# Substitutions in an antibody Fv directed at a YlxR family protein

The target is a YlxR family protein from Chloroflexota.

Target sequence: MTRSTAKSKKSKRKPRHVPKRTCVGCRRVDEKRALIRVVRRPDGVFVDPTGKMPGRGAYLHDDPACWERGLQGALARALKTELTTEDQQRLQTFAATLKAHPAEEPDA

Starting Fv, with VH and VL each numbered sequentially: VH: EVTLKESGPALVKPTQTLTLTCTFSGFSFRKNMATVGWIRQPPGKALEWLANIYALDSKVYNPSLKNRLTISKDTSKNQVVLTMTNMDPVDTATYYCARNNELGIKVWGQGTMVTVSS VL: DIQMTQSPSSLSASVGDRVTITCLASEDIGDYLAWYQQKPGKAPKLLIYAADSLESGVPSRFSGSGSGTDYTLTISSLQPEDFATYYCQQVYGLVWTFGGGTKVEIK

Co-folded model of the target and the binder:
């Protein structure tokens, strides 16, 4: 449950804790909500769209390059499990729906 | 058995664009979630990674060279193509294509020597 | 970008010597490190992946160790066929970097 903290833009707000995770594909840190969770469950490895499925989790950007590296082995290593043929097919099908993000010029 | 073989010109003039082709066998991008990369090595110097292309057509380039490099694949011909613009004598090197995974470079081509000279 | 500092740049050794080559990464690379051997005129050959895992067909006298930023390749008893140049490579993220190489020569 998130705690309500600030009422005015002029007052000094108490910082919210923003959860961060490392993408197992590109190894860059990002906010958890910007990443797709993949979960190890007793019956296989699945995309977890809500982020709330119980089990060991690993995180990937919604960028196909991150998923391609994940499916080559990085995801299995992070989840401490082998991906079955069925897991691989399920996850590759999901990865095929992703589109590369256009490059943006960074401000800083 | 995975094999990769580089082809292209042995000599390029400064400012020209280099086009190299990697012809491979023994794997499929789609079926194997494969990655093919390019690496170069100037004579007597260290290896330098250039680019990777992935099964779903993602492309990652060495940031120091990204404005000069383009990588593409033609899966119907089992080929990966690298182009490098505005060649300079410092780009003289042996160019390798390779089959990679997330832990490293498993299979290397034999390499092709490219000399940049007027 | 992650820089890889490899040392020494060259060394001279005799058959039977223990040889140690080091790589320092500019940041923690989580054991995403590979070692390659290259003989003159040939493509490199993978020796070790994931910092300490021996590639199939590589003799057991080769070993990898280290973690975080500090990694080491060791040849426990140098053989005549081991005179070559050795490279480390980080494969931690999407952008990859080789070390500068270590040439191992006959003393």
């Amino acid at each position: 449950m998130t705690r309500s903290t600030a009422k005015s833009k002029k007052s000094k707000r108490k910082p919210r804790h923003v959860p961060k995770r490392t993408c197992v594909g590109c190894r860059r840190v990002d906010e958890k909500r910007a990443l797709i969770r993949v979960v190890r469950r007793p019956d296989g490895v699945f995309v977890d769209p809500t982020g709330k499925m119980p089990g060991r989790g690993a995180y990937l950007h919604d960028d196909p390059a991150c998923w391609e590296r994940g499916l080559q082995g990085a995801l299995a290593r992070a989840l401490k499990t082998e991906l079955t043929t069925e897991d691989q097919q399920r996850l590759q099908t999901f990865a095929a729906t992703l589109k590369a993000h256009p490059a943006e010029e960074p401000d800083a | 058995e995975v094999t990769l073989k580089e082809s292209g010109p042995a000599l390029v003039k400064p400012t020209q664009t280099l086009t190299l082709t990697c012809t491979f066998s023994g794997f499929s991008f789609r079926k194997n979630m494969a990655t093919v990369g390019w690496i170069r090595q100037p004579p007597g110097k260290a290896l330098e990674w250039l680019a990777n292309i992935y099964a779903l057509d993602s492309k990652v380039y060495n940031p120091s060279l990204k404005n000069r490099l383009t990588i593409s694949k033609d899966t119907s011909k089992n080929q990966v193509v690298l182009t490098m613009t505005n060649m300079d004598p410092v780009d003289t090197a042996t160019y390798y294509c390779a089959r990679n995974n997330e832990l490293g470079i498993k299979v290397w081509g034999q390499g092709t020597m490219v000399t940049v000279s007027s | 970008d992650i820089q890889m500092t490899q040392s020494p740049s060259s060394l001279s050794a005799s058959v039977g010597d223990r040889v140690t080559i080091t790589c320092l990464a500019s940041e923690d690379i989580g054991d995403y490190l590979a070692w390659y051997q290259q003989k003159p005129g040939k493509a490199p050959k993978l020796l070790i992946y994931a910092a300490d895992s021996l590639e199939s067909g590589v003799p057991s006298r080769f070993s990898g160790s280290g973690s975080g930023t500090d990694y080491t390749l060791t040849i426990s008893s140098l053989q005549p066929e081991d005179f070559a140049t050795y490279y480390c490579q980080q494969v931690y993220g999407l952008v990859w970097t080789f070390g500068g190489g270590t040439k191992v020569e006959i003393k």

All structures are computed rather than measured, and every binding outcome is a prediction drawn from the score of a modelled interface.

## 1. VH Met33→Tyr and VL Tyr92→Gln

The starting Fv is the first template. Its VH Met33 lies against target Glu68, Leu71 and Gln92 and forms a backbone hydrogen bond with Gln72, while VL Tyr92 rests on target Arg27 and has a backbone bond with Arg69. With tyrosine and glutamine in their respective places, the mutant is far inferior by the score. No reliable complex is predicted, and the effects of the two substitutions cannot be separated.

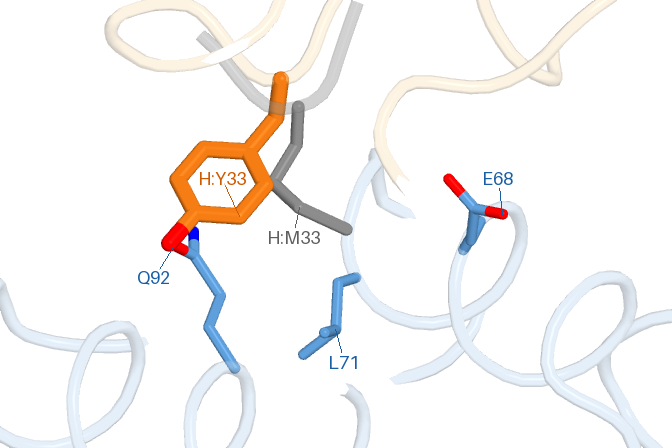
VH Met33→Tyr is overlaid on the template's pose near target Glu68, Leu71 and Gln92, with the old side chain gray, the new one orange and target residues blue. These views use one predicted model apiece and draw its polar contacts as dashes; the text counts only contacts that most of the models share.

## 2. VH Ser58→Ile

In CDR-H2, VH Ser58 sits against target Ala65 and hydrogen-bonds to both the Ala65 backbone and Glu68. The isoleucine mutant is inferior by the score, and its placement is uncertain. The likely cost is the exchange of a small hydrogen-bonding side chain for a branched hydrocarbon.

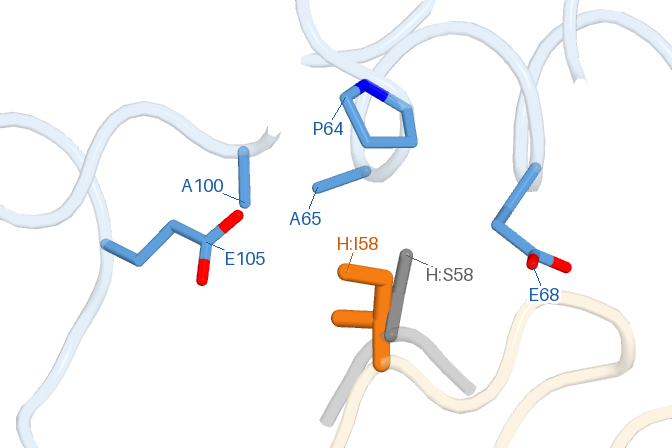
VH Ser58→Ile is shown with target Pro64, Ala65, Glu68, Ala100 and Glu105.

## 3. VH Thr35→Tyr

VH Thr35, in CDR-H1, hydrogen-bonds to target Gln72. By the score, tyrosine here is far inferior. The model finds no dependable pose, plausibly because the ring needs more room and carries its hydroxyl too far out to make the same bond.

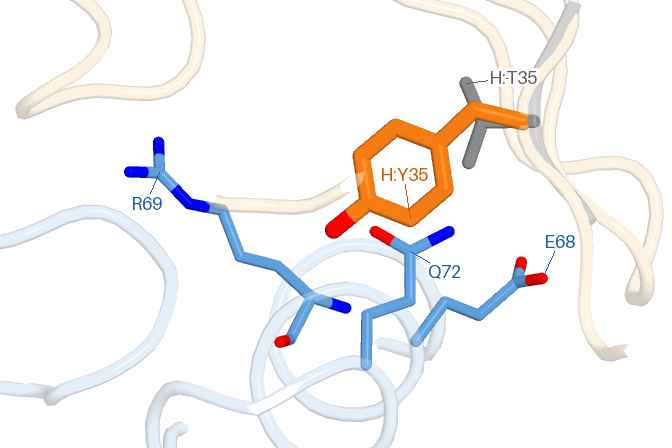
VH Thr35→Tyr is overlaid on the template's pose beside target Glu68, Arg69 and Gln72.

## 4. VH Glu102→Trp

In CDR-H3, VH Glu102 contacts target Arg69, Gln72 and Gly73, with backbone hydrogen bonds to the first two. Replacing it with tryptophan gives a mutant that is inferior by the score and cannot be placed with confidence. A bulky neutral ring probably suits this arginine-rich surface less well than a carboxylate does.

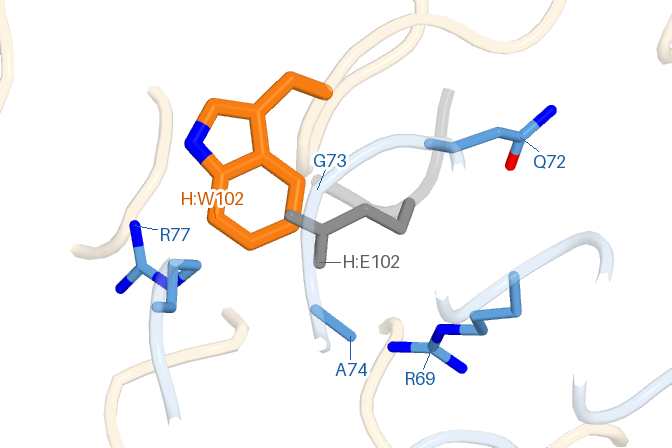
VH Glu102→Trp is overlaid on the template's pose among target Arg69, Gln72, Gly73, Ala74 and Arg77.

## 5. VH Glu102→Asp and VL Tyr92→Phe

VH Glu102, lying against target Arg69, Gln72 and Gly73, is shortened by one methylene, and VL Tyr92, on target Arg27, loses its hydroxyl. This mutant is far superior by the score and becomes the template.

VH Asp102 keeps the backbone bonds to target Arg69 and Gln72, and adds a salt bridge with Arg77 and a hydrogen bond to the Ala74 backbone. VL Phe92 stays on target Arg27, though its backbone bond to Arg69 is absent from this model. VH Ser58 also gains a backbone bond to target Glu68. The shorter acid appears to position its charge better, but this mutant alone cannot divide the credit.

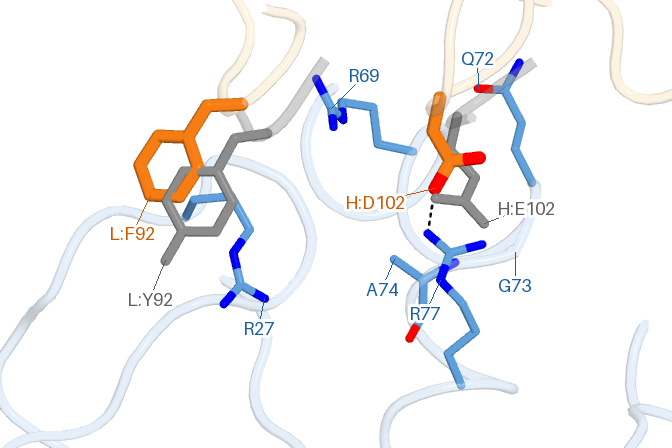
VH Glu102→Asp and VL Tyr92→Phe are shown with target Arg27, Arg69, Gln72, Ala74 and Arg77.

## 6. VH Leu56→Asp

VH Leu56, in CDR-H2, nestles against target Glu68 and Ala95 and makes a backbone hydrogen bond with Glu68. The aspartate mutant is far inferior by the score, with no trustworthy pose. Lost nonpolar contact and repulsion from target Glu68 are both plausible causes.

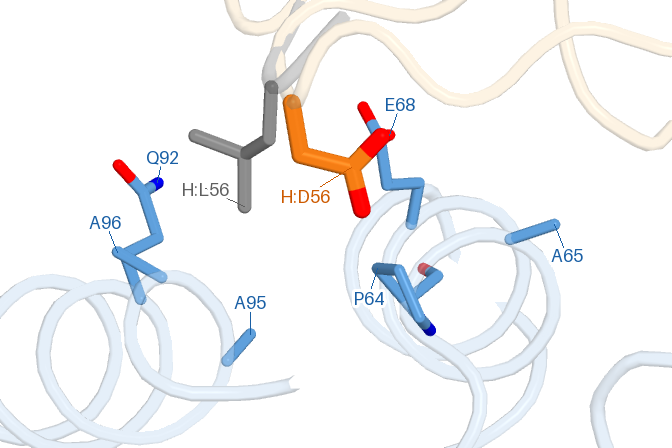
VH Leu56→Asp is overlaid on the template's pose near target Ala65, Glu68, Gln92, Ala95 and Ala96.

## 7. VH Leu56→Lys

The same VH leucine, touching target Glu68 and Ala95, now gives way to lysine. This mutant is also far inferior by the score, and its binding geometry is unresolved. Since a positive charge fares poorly even beside target Glu68, the position probably depends on nonpolar packing more than on charge pairing.

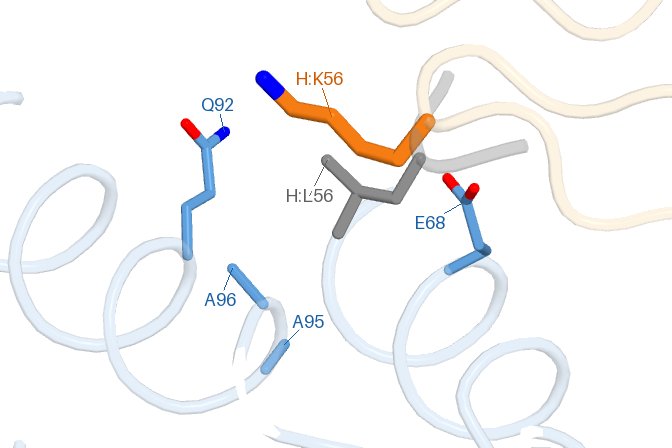
VH Leu56→Lys is shown with target Glu68, Gln92, Ala95 and Ala96.

## 8. VH Asp102→Glu

VH Asp102, which pairs with target Arg77 and bonds to the Ala74 backbone, reverts to glutamate while VL Phe92 stays. The reversion is inferior by the score. Glutamate touches target Gly73 again but makes neither of those interactions, and VH Leu103 loses contact with target Arg77. This isolates a contribution from aspartate, which is retained, and suggests that side-chain length matters even when charge is unchanged.

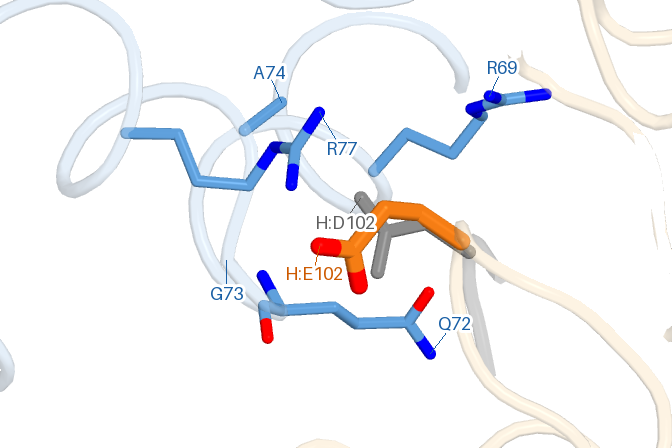
VH Asp102→Glu is shown with target Arg69, Gln72, Gly73, Ala74 and Arg77.

## 9. VH Arg30→Leu

VH Arg30, in CDR-H1, only grazes target Gln92. With leucine here, the mutant is superior by the score and is carried forward as the template. Leucine makes equally marginal contact with that glutamine, so the contacts do not explain the gain.

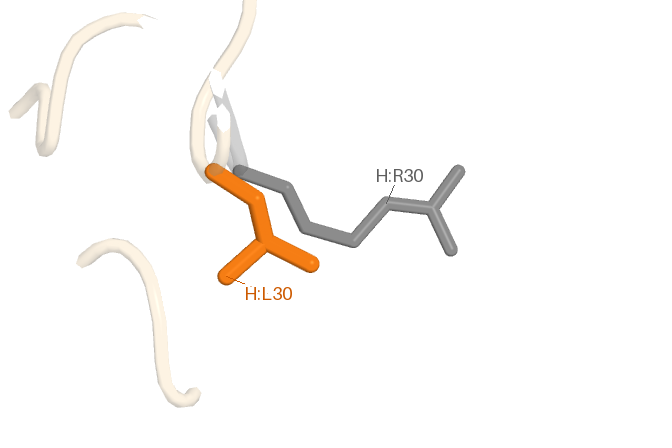
VH Arg30→Leu is shown with no target residue close enough to be drawn.

## 10. VL Phe92→Trp

VL Phe92, in CDR-L3, lies on target Arg27 and, in this model of the template, has a backbone hydrogen bond with Arg69. The tryptophan mutant is comparable by the score, so phenylalanine stays. Both contacts persist, suggesting that the smaller ring already supplies the useful surface.

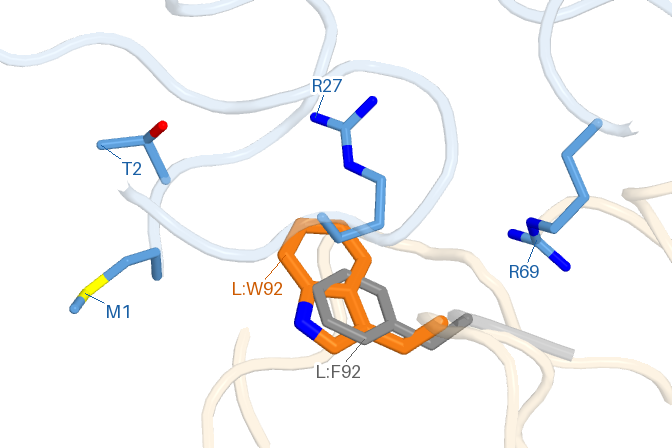
VL Phe92→Trp is shown with target Met1, Thr2, Arg27 and Arg69.

## 11. VH Thr35→Ser

This substitution removes a methyl group from VH Thr35, a hydrogen-bond partner of target Gln72. By the score the mutant is superior, and it becomes the template. Serine keeps the same bond, so no new contact accounts for the difference. Taken with the tyrosine result, this suggests a confined site where a small hydroxyl-bearing residue fits most easily.

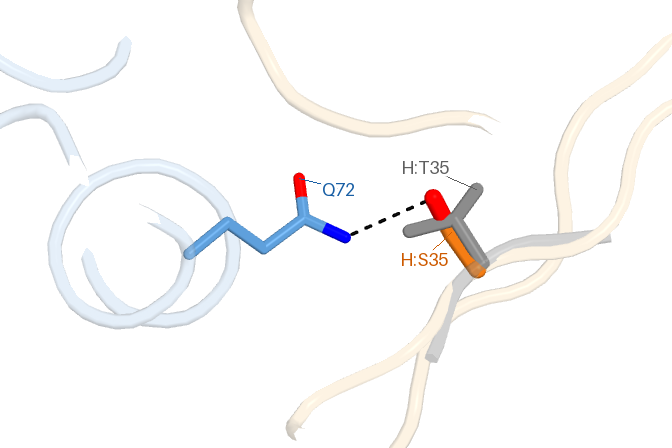
VH Thr35→Ser is shown beside target Gln72.

## 12. VL Leu94→Asp

In CDR-L3, VL Leu94 leans on target Cys26 and Arg69. Aspartate in its place is far inferior by the score, and no convincing complex emerges. Although an arginine is nearby, the added charge apparently cannot compensate for the loss of leucine's nonpolar surface.

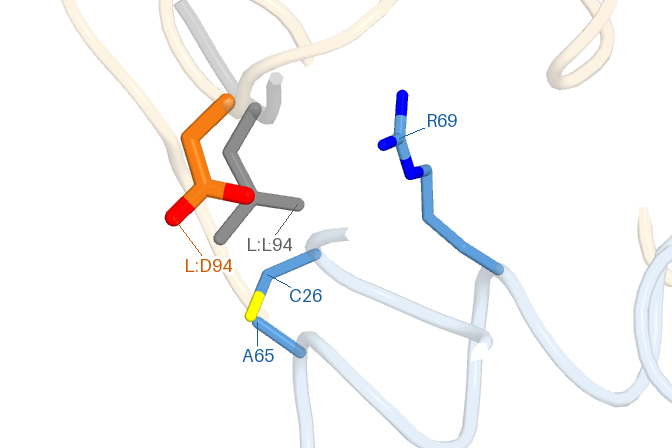
VL Leu94→Asp is overlaid on the template's pose near target Cys26, Ala65 and Arg69.

## 13. VH Asn101→Asp

VH Asn101, in CDR-H3, makes only glancing contact with target Gln72. The aspartate mutant is about level with the template by the score and is not adopted. The new side chain remains peripheral, and neighbouring VH Asp102 loses a backbone bond to target Arg27 present in the template. The extra charge probably adds little because it has no direct partner.

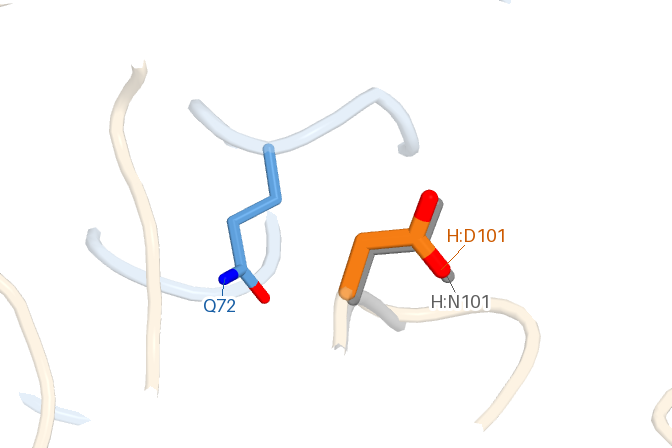
VH Asn101→Asp is shown beside target Gln72.

## 14. VH Ser58→Gly

Glycine removes the side chain of VH Ser58, which both touches and hydrogen-bonds to target Ala65 and Glu68. The resulting mutant is far inferior by the score.

Only a backbone bond to target Glu68 survives at this position. Elsewhere, VH Asp102 loses its salt bridge and backbone bond to target Arg27, and VH Leu30 loses a backbone bond to target Gln92. New contacts, including VH Tyr54 with target Ala65 and VH Leu56 with target Ala96, evidently do not compensate. With isoleucine also disfavored, the serine hydroxyl is the likely requirement.

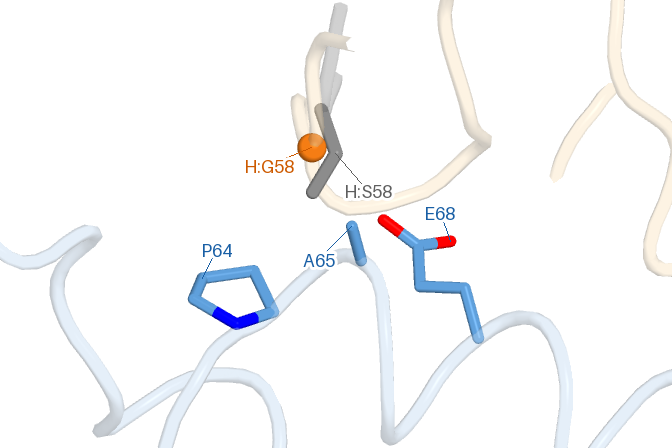
VH Ser58→Gly is shown with target Pro64, Ala65 and Glu68.

## 15. VH Ser35→Tyr and VL Val91→Gln

Tyrosine replaces VH Ser35, which bonds to target Gln72, and glutamine replaces VL Val91, which has backbone hydrogen bonds with target Arg27 and Arg69. Together they are far inferior by the score and leave the pose uncertain. Tyrosine at VH position 35 is strongly disfavored on its own in mutant 3 and may suffice to explain this result, so little can be inferred about VL Gln91.

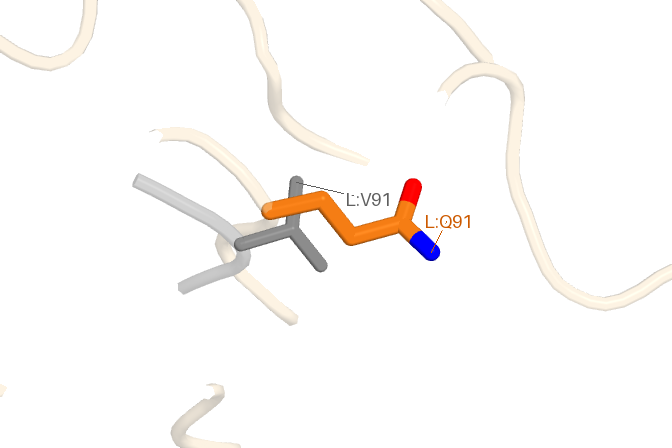
VL Val91→Gln is shown with no target residue near enough to be drawn.

## 16. VH Leu30→Gln and VL Phe92→Tyr

VH Leu30 has a backbone hydrogen bond with target Gln92. VL Phe92 lies against target Arg27 and Arg28, with backbone bonds to Arg27 and Arg69. Changing them to glutamine and tyrosine, respectively, yields a mutant that is inferior by the score.

VH Gln30 only brushes target Gln92, and VL Tyr92 lacks the target Arg28 contact and the Arg27 backbone bond. The salt bridges from VH Asp102 to target Arg27 and from VL Glu27 to target Arg28 disappear, although VH Asp102 gains contacts with target Gln72 and Ala74. A looser fit around the arginine pair may be responsible, but neither substitution is isolated.

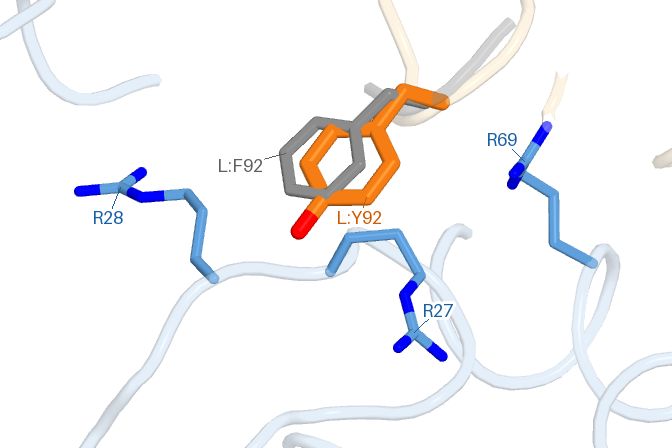
VL Phe92→Tyr is shown with target Arg27, Arg28 and Arg69.

## 17. VL Phe92→Asp and VL Leu94→Tyr

Aspartate replaces VL Phe92, which covers target Arg27 and Arg28, and tyrosine replaces VL Leu94, which meets target Cys26 and Arg69. By the score, the pair is far inferior to the template.

VL Asp92 forms a salt bridge with target Arg27 but no longer reaches Arg28, while VL Tyr94 extends its contacts to target Ala65 and Cys66. Meanwhile VH Met33 parts from target Glu68, and VH Tyr54 from target Arg69. The local additions may come at the expense of packing across the wider interface, and either substitution could be the cause.

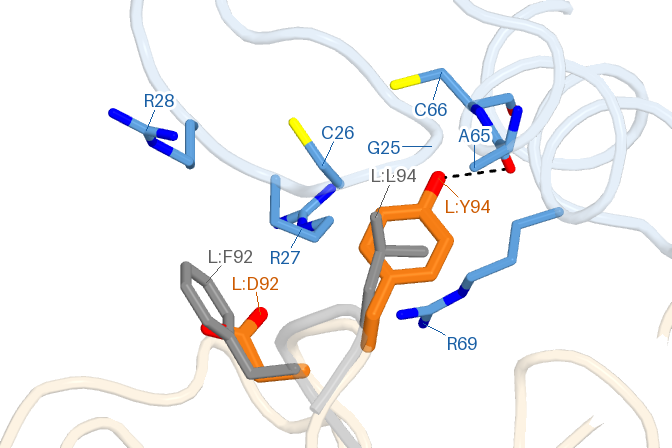
VL Phe92→Asp and VL Leu94→Tyr are shown with target Cys26, Arg27, Arg28, Ala65, Cys66 and Arg69.

## 18. VH Leu30→Thr

VH Leu30, linked to target Gln92 by a backbone hydrogen bond, becomes threonine. The mutant is essentially equivalent by the score, and the template is kept. The bond persists, and a salt bridge appears between VH Lys66 and target Glu105. The earlier gain at this position may therefore owe more to removing arginine than to introducing leucine.

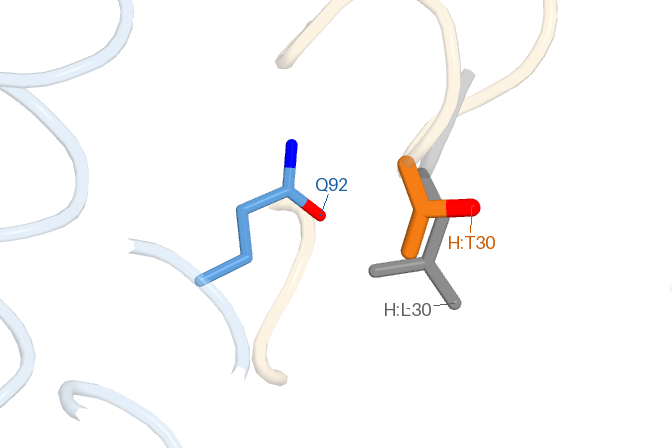
VH Leu30→Thr is shown beside target Gln92.

## Final design and predicted preferences

The best design overall is mutant 11, which carries VH Arg30→Leu, VH Thr35→Ser, VH Glu102→Asp and VL Tyr92→Phe. It is far superior to the starting Fv by the score, and its interface is predicted with confidence.

Final Fv: VH: EVTLKESGPALVKPTQTLTLTCTFSGFSFLKNMASVGWIRQPPGKALEWLANIYALDSKVYNPSLKNRLTISKDTSKNQVVLTMTNMDPVDTATYYCARNNDLGIKVWGQGTMVTVSS VL: DIQMTQSPSSLSASVGDRVTITCLASEDIGDYLAWYQQKPGKAPKLLIYAADSLESGVPSRFSGSGSGTDYTLTISSLQPEDFATYYCQQVFGLVWTFGGGTKVEIK

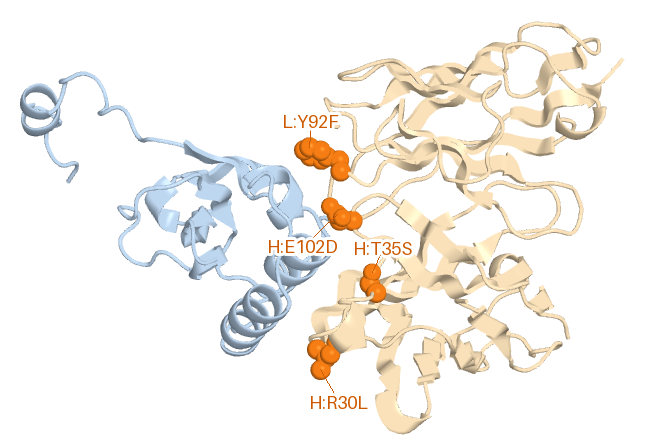
The whole final complex is shown with the target pale blue, the binder pale orange and the side chains that differ from the start as orange spheres.

In the model, CDR-H1 and CDR-H2 engage the target's helical surface around Ala65, Glu68, Gln72, Gln92 and Ala95. Here the predictions favor small hydroxyl-bearing residues, with VH Ser35 facing target Gln72 and VH Ser58 facing target Ala65 and Glu68, alongside a nonpolar VH Leu56. VH Met33 and Tyr54 supply further packing, although neither is tested alone. At the margin, VH position 30 accepts leucine or threonine in preference to arginine.

CDR-H3 and VL meet the target's Arg27, Arg28, Arg69 and Arg77. The predictions favor a short acid at VH position 102, where aspartate pairs with target Arg27 and Arg77. They also favor phenylalanine or tryptophan at VL position 92 against target Arg27, and leucine at VL position 94 against target Cys26 and Arg69, with the CDR-L3 backbone bonded to that last arginine.

The changes to avoid are a bulky ring at VH position 35 or 102, loss of the hydroxyl at VH position 58, either charge at VH position 56, and aspartate at VL position 94. Despite the target's many arginines, negative charge appears to help predicted binding only where it reaches a partner without displacing nonpolar packing.